Researcher: The target is a bacterial two-component response regulator, possibly just one domain of it. Its site spans helices, a strand and loops, including the C-terminal tail.

The target sequence is: MTELPIDENTPRILIVEDEPKLGQLLIDYLRAASYAPTLINHGDKVLPYVRQTPPDLILLDLMLPGTDGLTLCREIRRFSDIPIVMVTAKIEEIDRLLGLEIGADDYICKPYSPREVVARVKNHFAPL

The starting minibinder, 64 residues long, is: SERLLRAYVGLLVTLLKRKAAISREMAKTVAKKFEEHPEAFEKVLKQNGLTAEEAKEYLKKQIQ

Predicted complex (target, then binder):
Amino acid sequence: MTELPIDENTPRILIVEDEPKLGQLLIDYLRAASYAPTLINHGDKVLPYVRQTPPDLILLDLMLPGTDGLTLCREIRRFSDIPIVMVTAKIEEIDRLLGLEIGADDYICKPYSPREVVARVKNHFAPL
Amino acid sequence: SERLLRAYVGLLVTLLKRKAAISREMAKTVAKKFEEHPEAFEKVLKQNGLTAEEAKEYLKKQIQ
């Protein structure tokens, strides 16, 4: 089964999520919405990847094995304005993260529907 | 900044869909951002099947 080629205009979405079923679900929905997703399941692999193959948007889980999502968001902001959508387990974490001004562009709380995530991704490719 | 504004707009959508209970201070901050940028909030609320009236009522209840 051969996928159609992804051209240089297809937005590339980096998914950073360590739960395999959730990661695959996001891949399936983003591909159906004509995005080019890549999944990374360990925080230590994220910075080298972003530097080498910059995506157009990052979906970044806060809780990761290795380097956590908060640290990753801060480190990425030292060199990039790529939209970052943080994913967290608790609303209270969003309040705290906004107060810290870590530089994320959006915050989504689990549990979420994949359709909600796709809609949020789409919003970041359109002007307000 | 536009990045922070987008984050607050997205937060309000999340709060409304979850009917979350939040602190009075968080609600005041979101309400202030909404008042400062009504068109941005209303646009995204509409895109998510929500109304400005729902959002204002929710925030008012959280502040009380």

How do they meet?

Modeller: Mostly through the binder's first helix, which lies across acidic, basic and hydrophobic parts of the site. Every structure and every verdict on binding here is computed, not measured. Each design is built from, and compared with, the best so far, the incumbent.

Researcher: What does p.Arg3Lys + p.Leu11Arg do?

Modeller: It is predicted to weaken binding. Binder Arg3 forms salt bridges with target Asp81 and Asp105, while binder Leu11 rests against target Ile94 and Leu98. The variant cannot be placed reliably. Lysine keeps the charge but lacks arginine's broad hydrogen-bonding group, and Arg11 would bring charge to a hydrophobic patch, so either could be responsible.

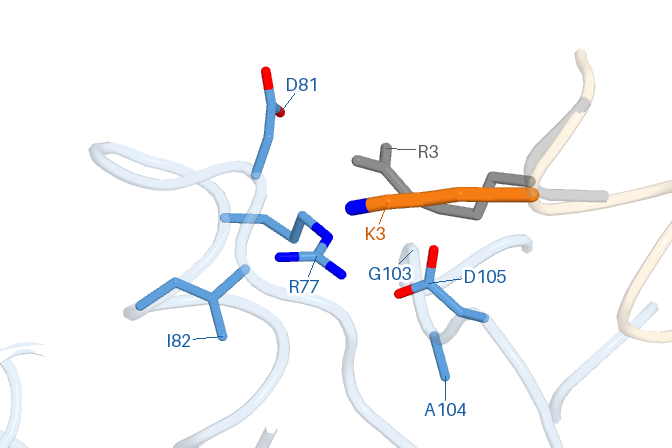
The p.Arg3Lys replacement laid onto the incumbent's pose, with the old side chain gray, the new one orange, and target residues including Arg77, Asp81 and Asp105 blue. Throughout, dashed lines are the polar contacts of just the one model drawn; only those that persist from model to model count as bonds in the text.

Researcher: And p.Gly10Asn, in the middle of that helix?

Modeller: Predicted affinity is about the same, so the incumbent stays. The backbone of binder Gly10 hydrogen-bonds to target Arg120, whereas asparagine bonds to target Asp106. Binder Arg3 gains a bond to the target's Gly103 backbone, and binder Leu5 loses target Leu128. These exchanges may cancel out.

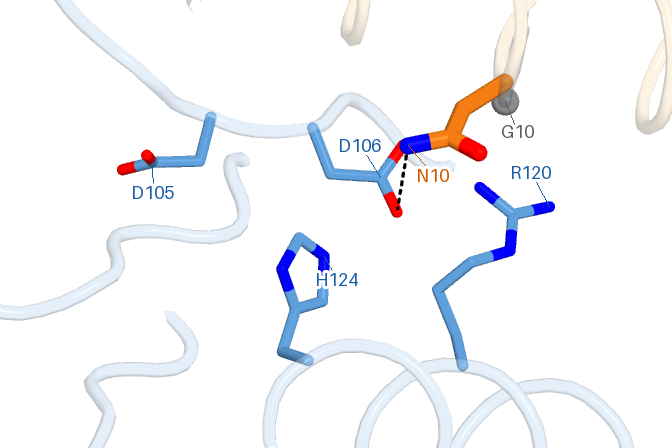
The p.Gly10Asn replacement beside target Asp106, Arg120 and His124.

Researcher: What about p.Ala7Arg + p.Arg18Leu?

Modeller: This design is expected to be a weaker binder. Binder Ala7 sits against target Tyr107 and bonds backbone to backbone with target Asp105. Binder Arg18 pairs with target Glu116 and hydrogen-bonds to the target backbone from Cys109 to Pro111. The new arrangement is uncertain, but arginine may crowd position 7, and leucine's side chain cannot make those polar contacts.

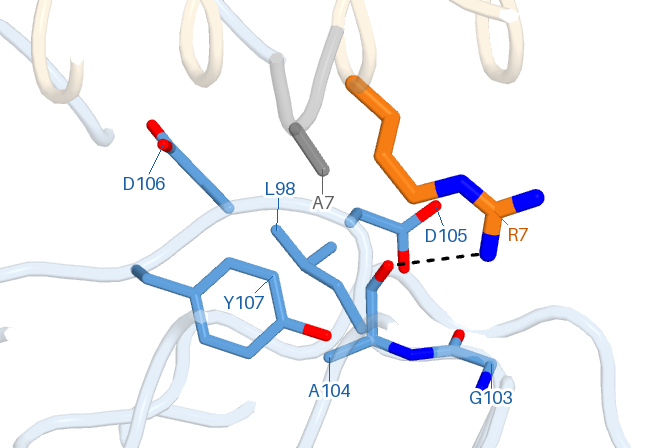
The p.Ala7Arg replacement near target Leu98, Asp105 and Tyr107.

Researcher: How does p.Arg3Leu + p.Arg18Ser fare?

Modeller: Predicted affinity is lower. The replacements remove the charges at opposite ends of the first helix that pair with target Asp81, Asp105 and Glu116. That loss is a plausible cause, though no dependable complex emerges and their effects cannot be separated.

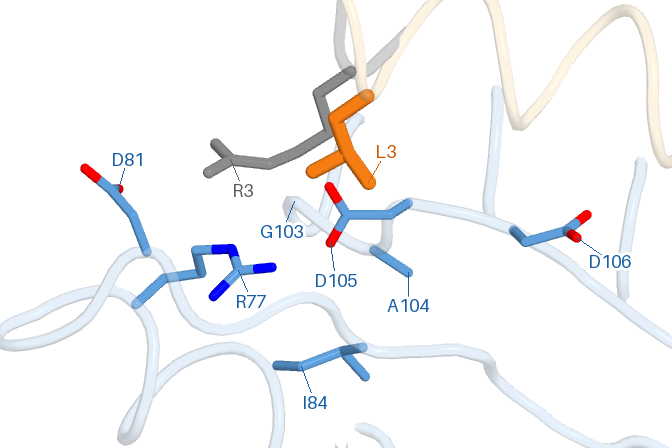
The p.Arg3Leu replacement laid onto the incumbent's pose, near target Arg77, Asp81 and Asp105.

Researcher: What happens with p.Ala7Tyr?

Modeller: It is predicted to be harmful. Binder Ala7 lies close enough to the target for its backbone to bond with Asp105. The tyrosine variant has no trustworthy placement, but I infer that so close an approach leaves little room for a ring.

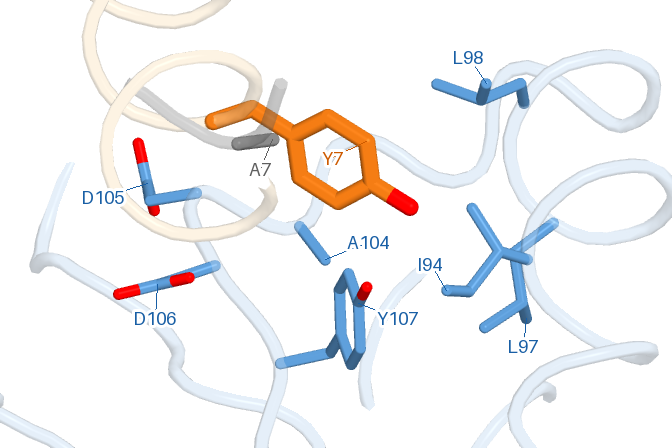
The p.Ala7Tyr replacement among target Ile94, Leu98, Asp105 and Tyr107.

Researcher: And p.Thr14Ser + p.Leu15Gln, further along the helix?

Modeller: Together they are predicted to weaken binding. Binder Thr14 hydrogen-bonds to target Arg120, and binder Leu15 leans on target Ile91. Serine keeps the hydroxyl but drops a methyl, while glutamine is polar. Poorer hydrophobic packing could explain the result, although the new contacts are unresolved.

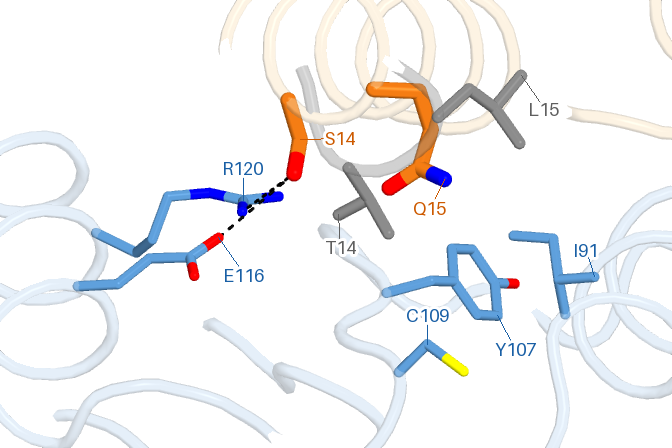
The p.Thr14Ser + p.Leu15Gln replacements with target Ile91, Tyr107 and Arg120.

Researcher: What does p.Leu15Ile do?

Modeller: It is predicted to be harmless, with no gain, so leucine stays. Isoleucine loses the contact with target Ile91 and finds no lasting substitute. That suggests this contact is dispensable, at least while the side chain remains hydrophobic.

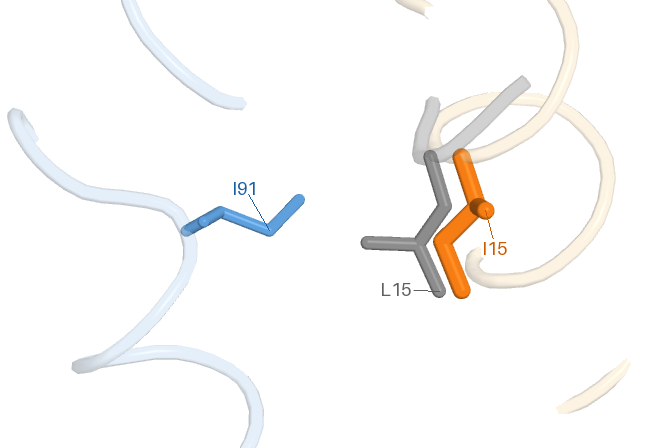
The p.Leu15Ile replacement next to target Ile91.

Researcher: How about p.Arg3Glu + p.Arg6Leu?

Modeller: Predicted affinity is lower. Binder Arg6 hydrogen-bonds to the backbone of target Asn123 and Ala126 and lies against His124 and Leu128. Leucine cannot supply those bonds, and Glu3 would face the target's aspartates with a like charge. Both explanations are inferences, since the variant's position is uncertain.

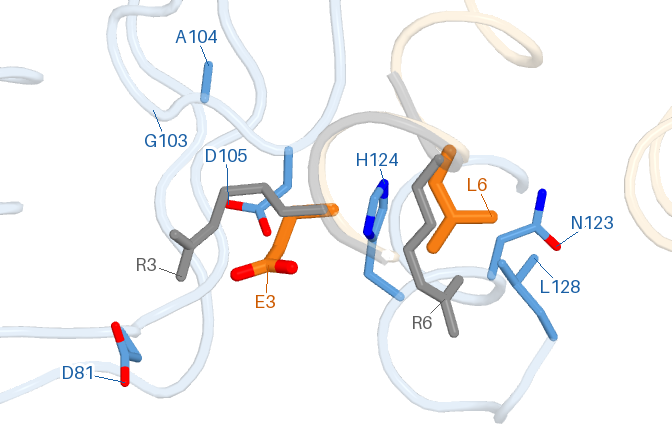
The p.Arg3Glu + p.Arg6Leu replacements laid onto the incumbent's pose, with target Asp81, Asp105, Asn123 and Leu128.

Researcher: And p.Glu2Val + p.Arg3Tyr?

Modeller: That design is expected to be a weaker binder. Binder Glu2 only grazes target Leu128, whereas binder Arg3 lies along target Gly103 to Asp105 and makes its salt bridges. Losing arginine seems the likelier cause, but neither replacement is isolated and no reliable geometry emerges.

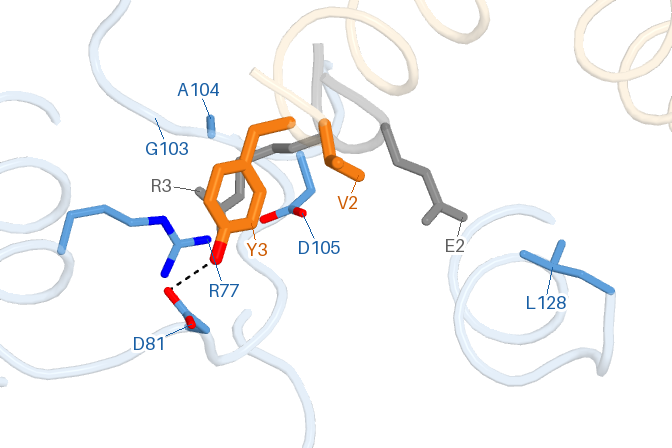
The p.Glu2Val + p.Arg3Tyr replacements with target Asp81, Asp105 and Leu128.

Researcher: What comes of p.Arg3Gln + p.Lys43Trp?

Modeller: The pair is predicted to be harmful. Lys43, on the binder's third helix, bonds to the backbone of target Pro127 and touches Leu128. Tryptophan may fit poorly there, and neutral glutamine cannot replace Arg3's salt bridges. The modelled complex is too uncertain to say more.

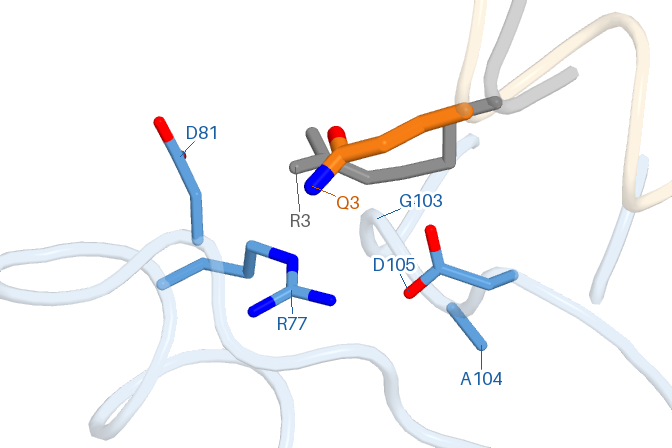
The p.Arg3Gln replacement facing target Arg77, Asp81 and Asp105.

Researcher: What about p.Leu11Phe + p.Ala20Leu?

Modeller: Predicted affinity is essentially unchanged, and neither is kept. Binder Phe11 retains target Ile94 and Leu98 and adds Ile91, while Leu20, in a binder loop, only brushes target Ile91 and Cys109. Binder Leu4 gains target Glu101, but Leu5 and Lys43 lose contacts with the target's tail, perhaps offsetting the gains.

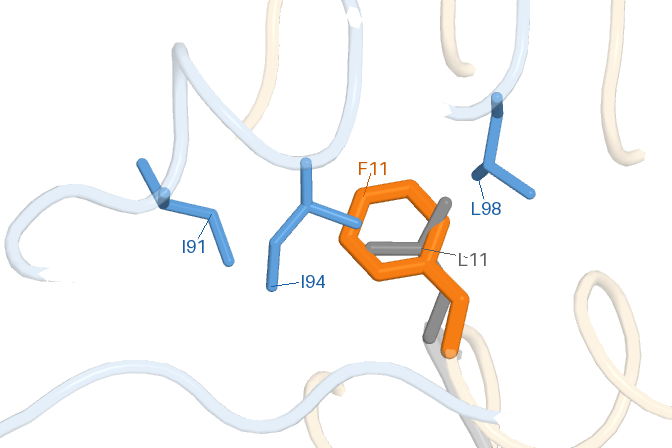
The p.Leu11Phe replacement against target Ile91, Ile94 and Leu98.

Researcher: And p.Val44Ile + p.Gln47Met, on the third helix?

Modeller: They are predicted to strengthen binding, and this design becomes the incumbent. The old side chains hardly reach the target. Now binder Ile44 meets target Asn123 and Leu128, and binder Met47 meets target Lys122 and Ala126. Binder Asn48 gains a hydrogen bond to target Asn123, though Lys43 loses target Leu128. The added nonpolar surface probably fits the target's C-terminal end more snugly.

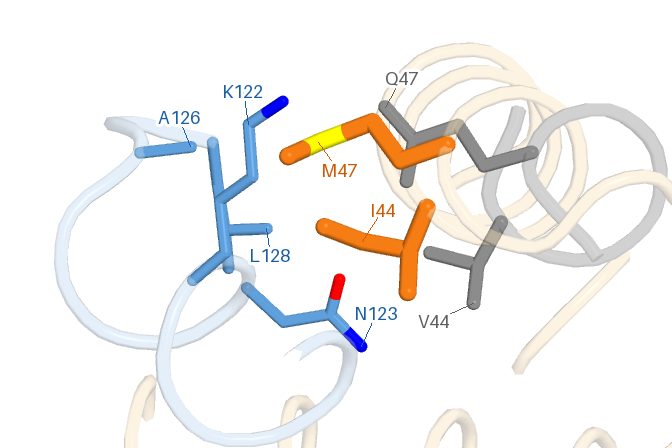
The p.Val44Ile + p.Gln47Met replacements beside target Lys122, Asn123, Ala126 and Leu128.

Researcher: From there, what does p.Gly10Asn + p.Met47Gln do?

Modeller: Predicted affinity is lower. Binder Gln47 gives up methionine's contacts, and Asn10 touches target Asp106 without glycine's bond to target Arg120. Binder Arg6 also loses its bonds to the target backbone, and Glu2 loses target Leu128. Since Asn10 alone is neutral in the starting design, losing methionine is the likelier cause, though the background differs.

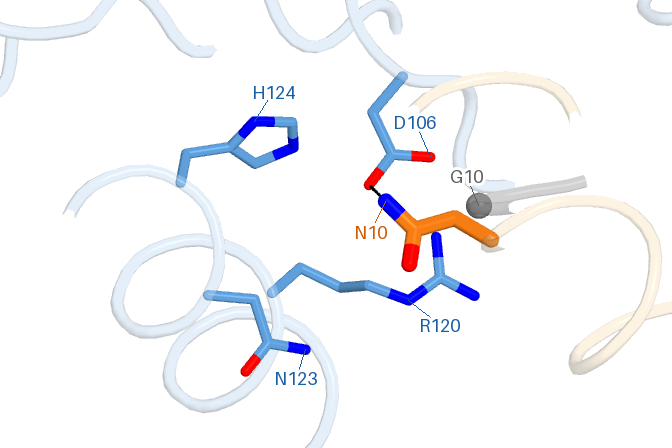
The p.Gly10Asn replacement near target Asp106, Arg120 and Asn123.

Researcher: How does p.Thr14Tyr fare?

Modeller: It is expected to be a much weaker binder. In the incumbent, Thr14 touches target Ile91 and hydrogen-bonds to target Arg120 and the Tyr107 backbone. Tyrosine carries its hydroxyl much further out, on a ring that probably cannot fit this space. No convincing bound arrangement emerges.

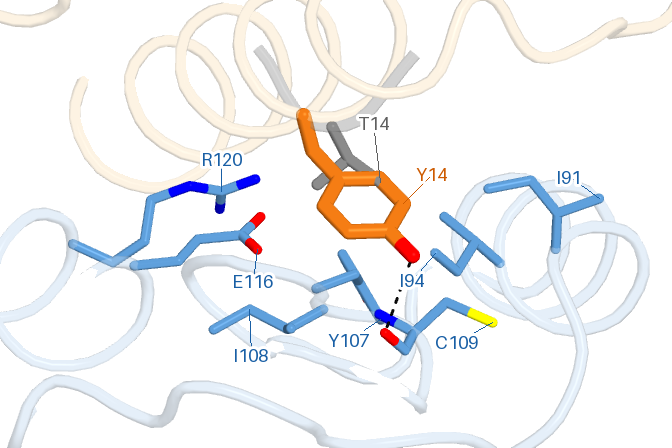
The p.Thr14Tyr replacement among target Ile91, Tyr107, Cys109 and Arg120.

Researcher: And p.Arg18His?

Modeller: Predicted affinity is much higher, making this the incumbent. Binder His18 gives up the salt bridge to target Glu116 but keeps the Ile91 contact and the hydrogen bonds to the Cys109 and Pro111 backbone. It also nestles against those last two residues. A compact ring that both packs and hydrogen-bonds appears to suit this spot better than a long, flexible cation.

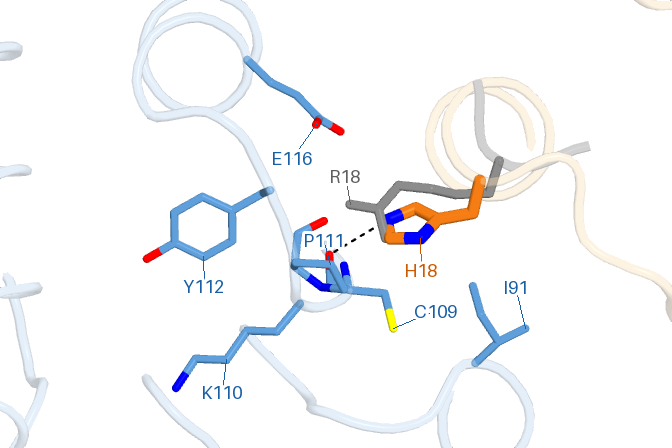
The p.Arg18His replacement with target Ile91, Cys109, Pro111 and Glu116.

Researcher: What happens with p.Val9Ile + p.Leu11Phe?

Modeller: The pair is predicted to strengthen binding greatly, and both join the incumbent. Binder Phe11 keeps target Ile94 and Leu98 and adds Asp95. Binder Ile9 skims target Leu128, where valine has no lasting contact, and binder Ala7 gains packing against target Tyr107. The ring may cover the hydrophobic patch better, but its earlier pairing with Leu20 brings no gain, so it cannot take sole credit.

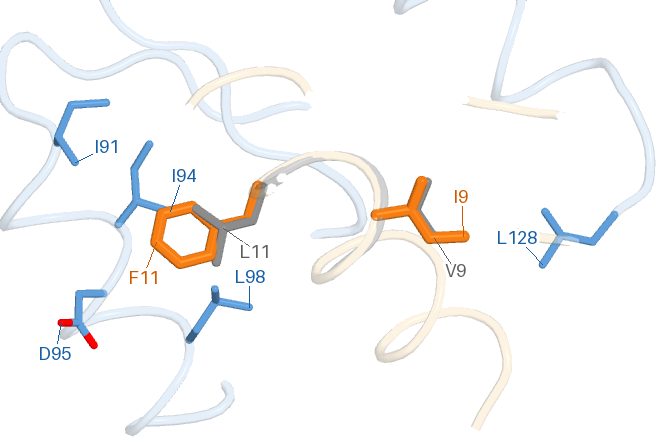
The p.Val9Ile + p.Leu11Phe replacements with target Ile94, Asp95, Leu98 and Leu128.

Researcher: What about p.Ile9Tyr?

Modeller: It is predicted to weaken binding, so isoleucine stays. Binder Tyr9 presses more fully against target Leu128, but binder Glu2 and Leu5 lose that residue, and Arg6 loses its bond to target Asn123. Although binder Phe11 and Met47 gain target Ile91 and Asn123 respectively, the tyrosine may disturb the tail's other contacts too much.

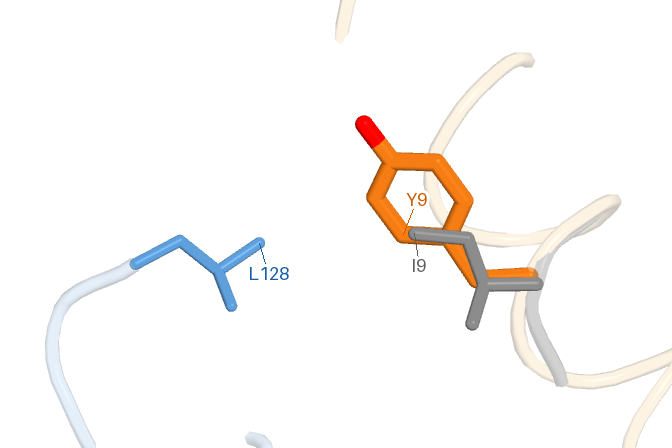
The p.Ile9Tyr replacement beside target Leu128.

Researcher: Which design is best overall?

Modeller: The one carrying p.Val9Ile + p.Leu11Phe + p.Arg18His + p.Val44Ile + p.Gln47Met. It is expected to be a much stronger binder than the start, and its interface is modelled with confidence.

Its sequence is: SERLLRAYIGFLVTLLKHKAAISREMAKTVAKKFEEHPEAFEKILKMNGLTAEEAKEYLKKQIQ

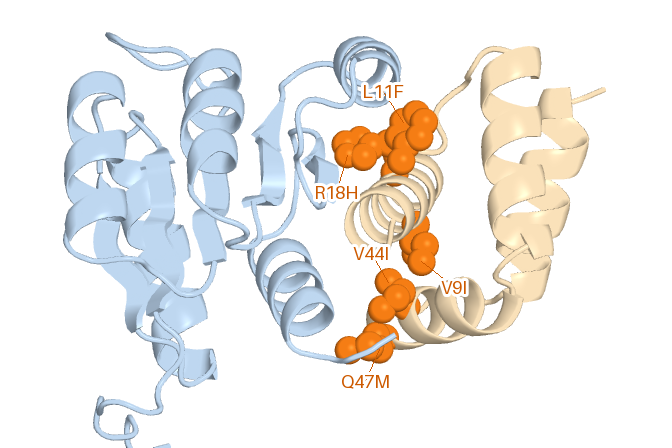
The whole final complex, with the target pale blue, the binder pale orange, and side chains that differ from the start as orange spheres.

Researcher: What does this target want from a binder?

Modeller: The predictions favor a first helix with polar anchors around a hydrophobic middle. Binder Arg3 meets target Asp81 and Asp105, and binder Arg6 holds the tail's backbone. Every design replacing either has lower predicted affinity, though always alongside another replacement. Binder positions 7 and 14 favor small residues, alanine and hydrogen-bonding threonine, and position 18 favors histidine against target Cys109 and Pro111, the clearest gain from a single replacement.

They also favor binder Phe11 over target Ile94 and Leu98, paired with Ile9, and binder Ile44 with Met47 against the target's C-terminal end. They argue against tyrosine at binder positions 7, 9 and 14 and, less directly, against charge at 11 or a side chain at 18 that cannot hydrogen-bond to the target backbone.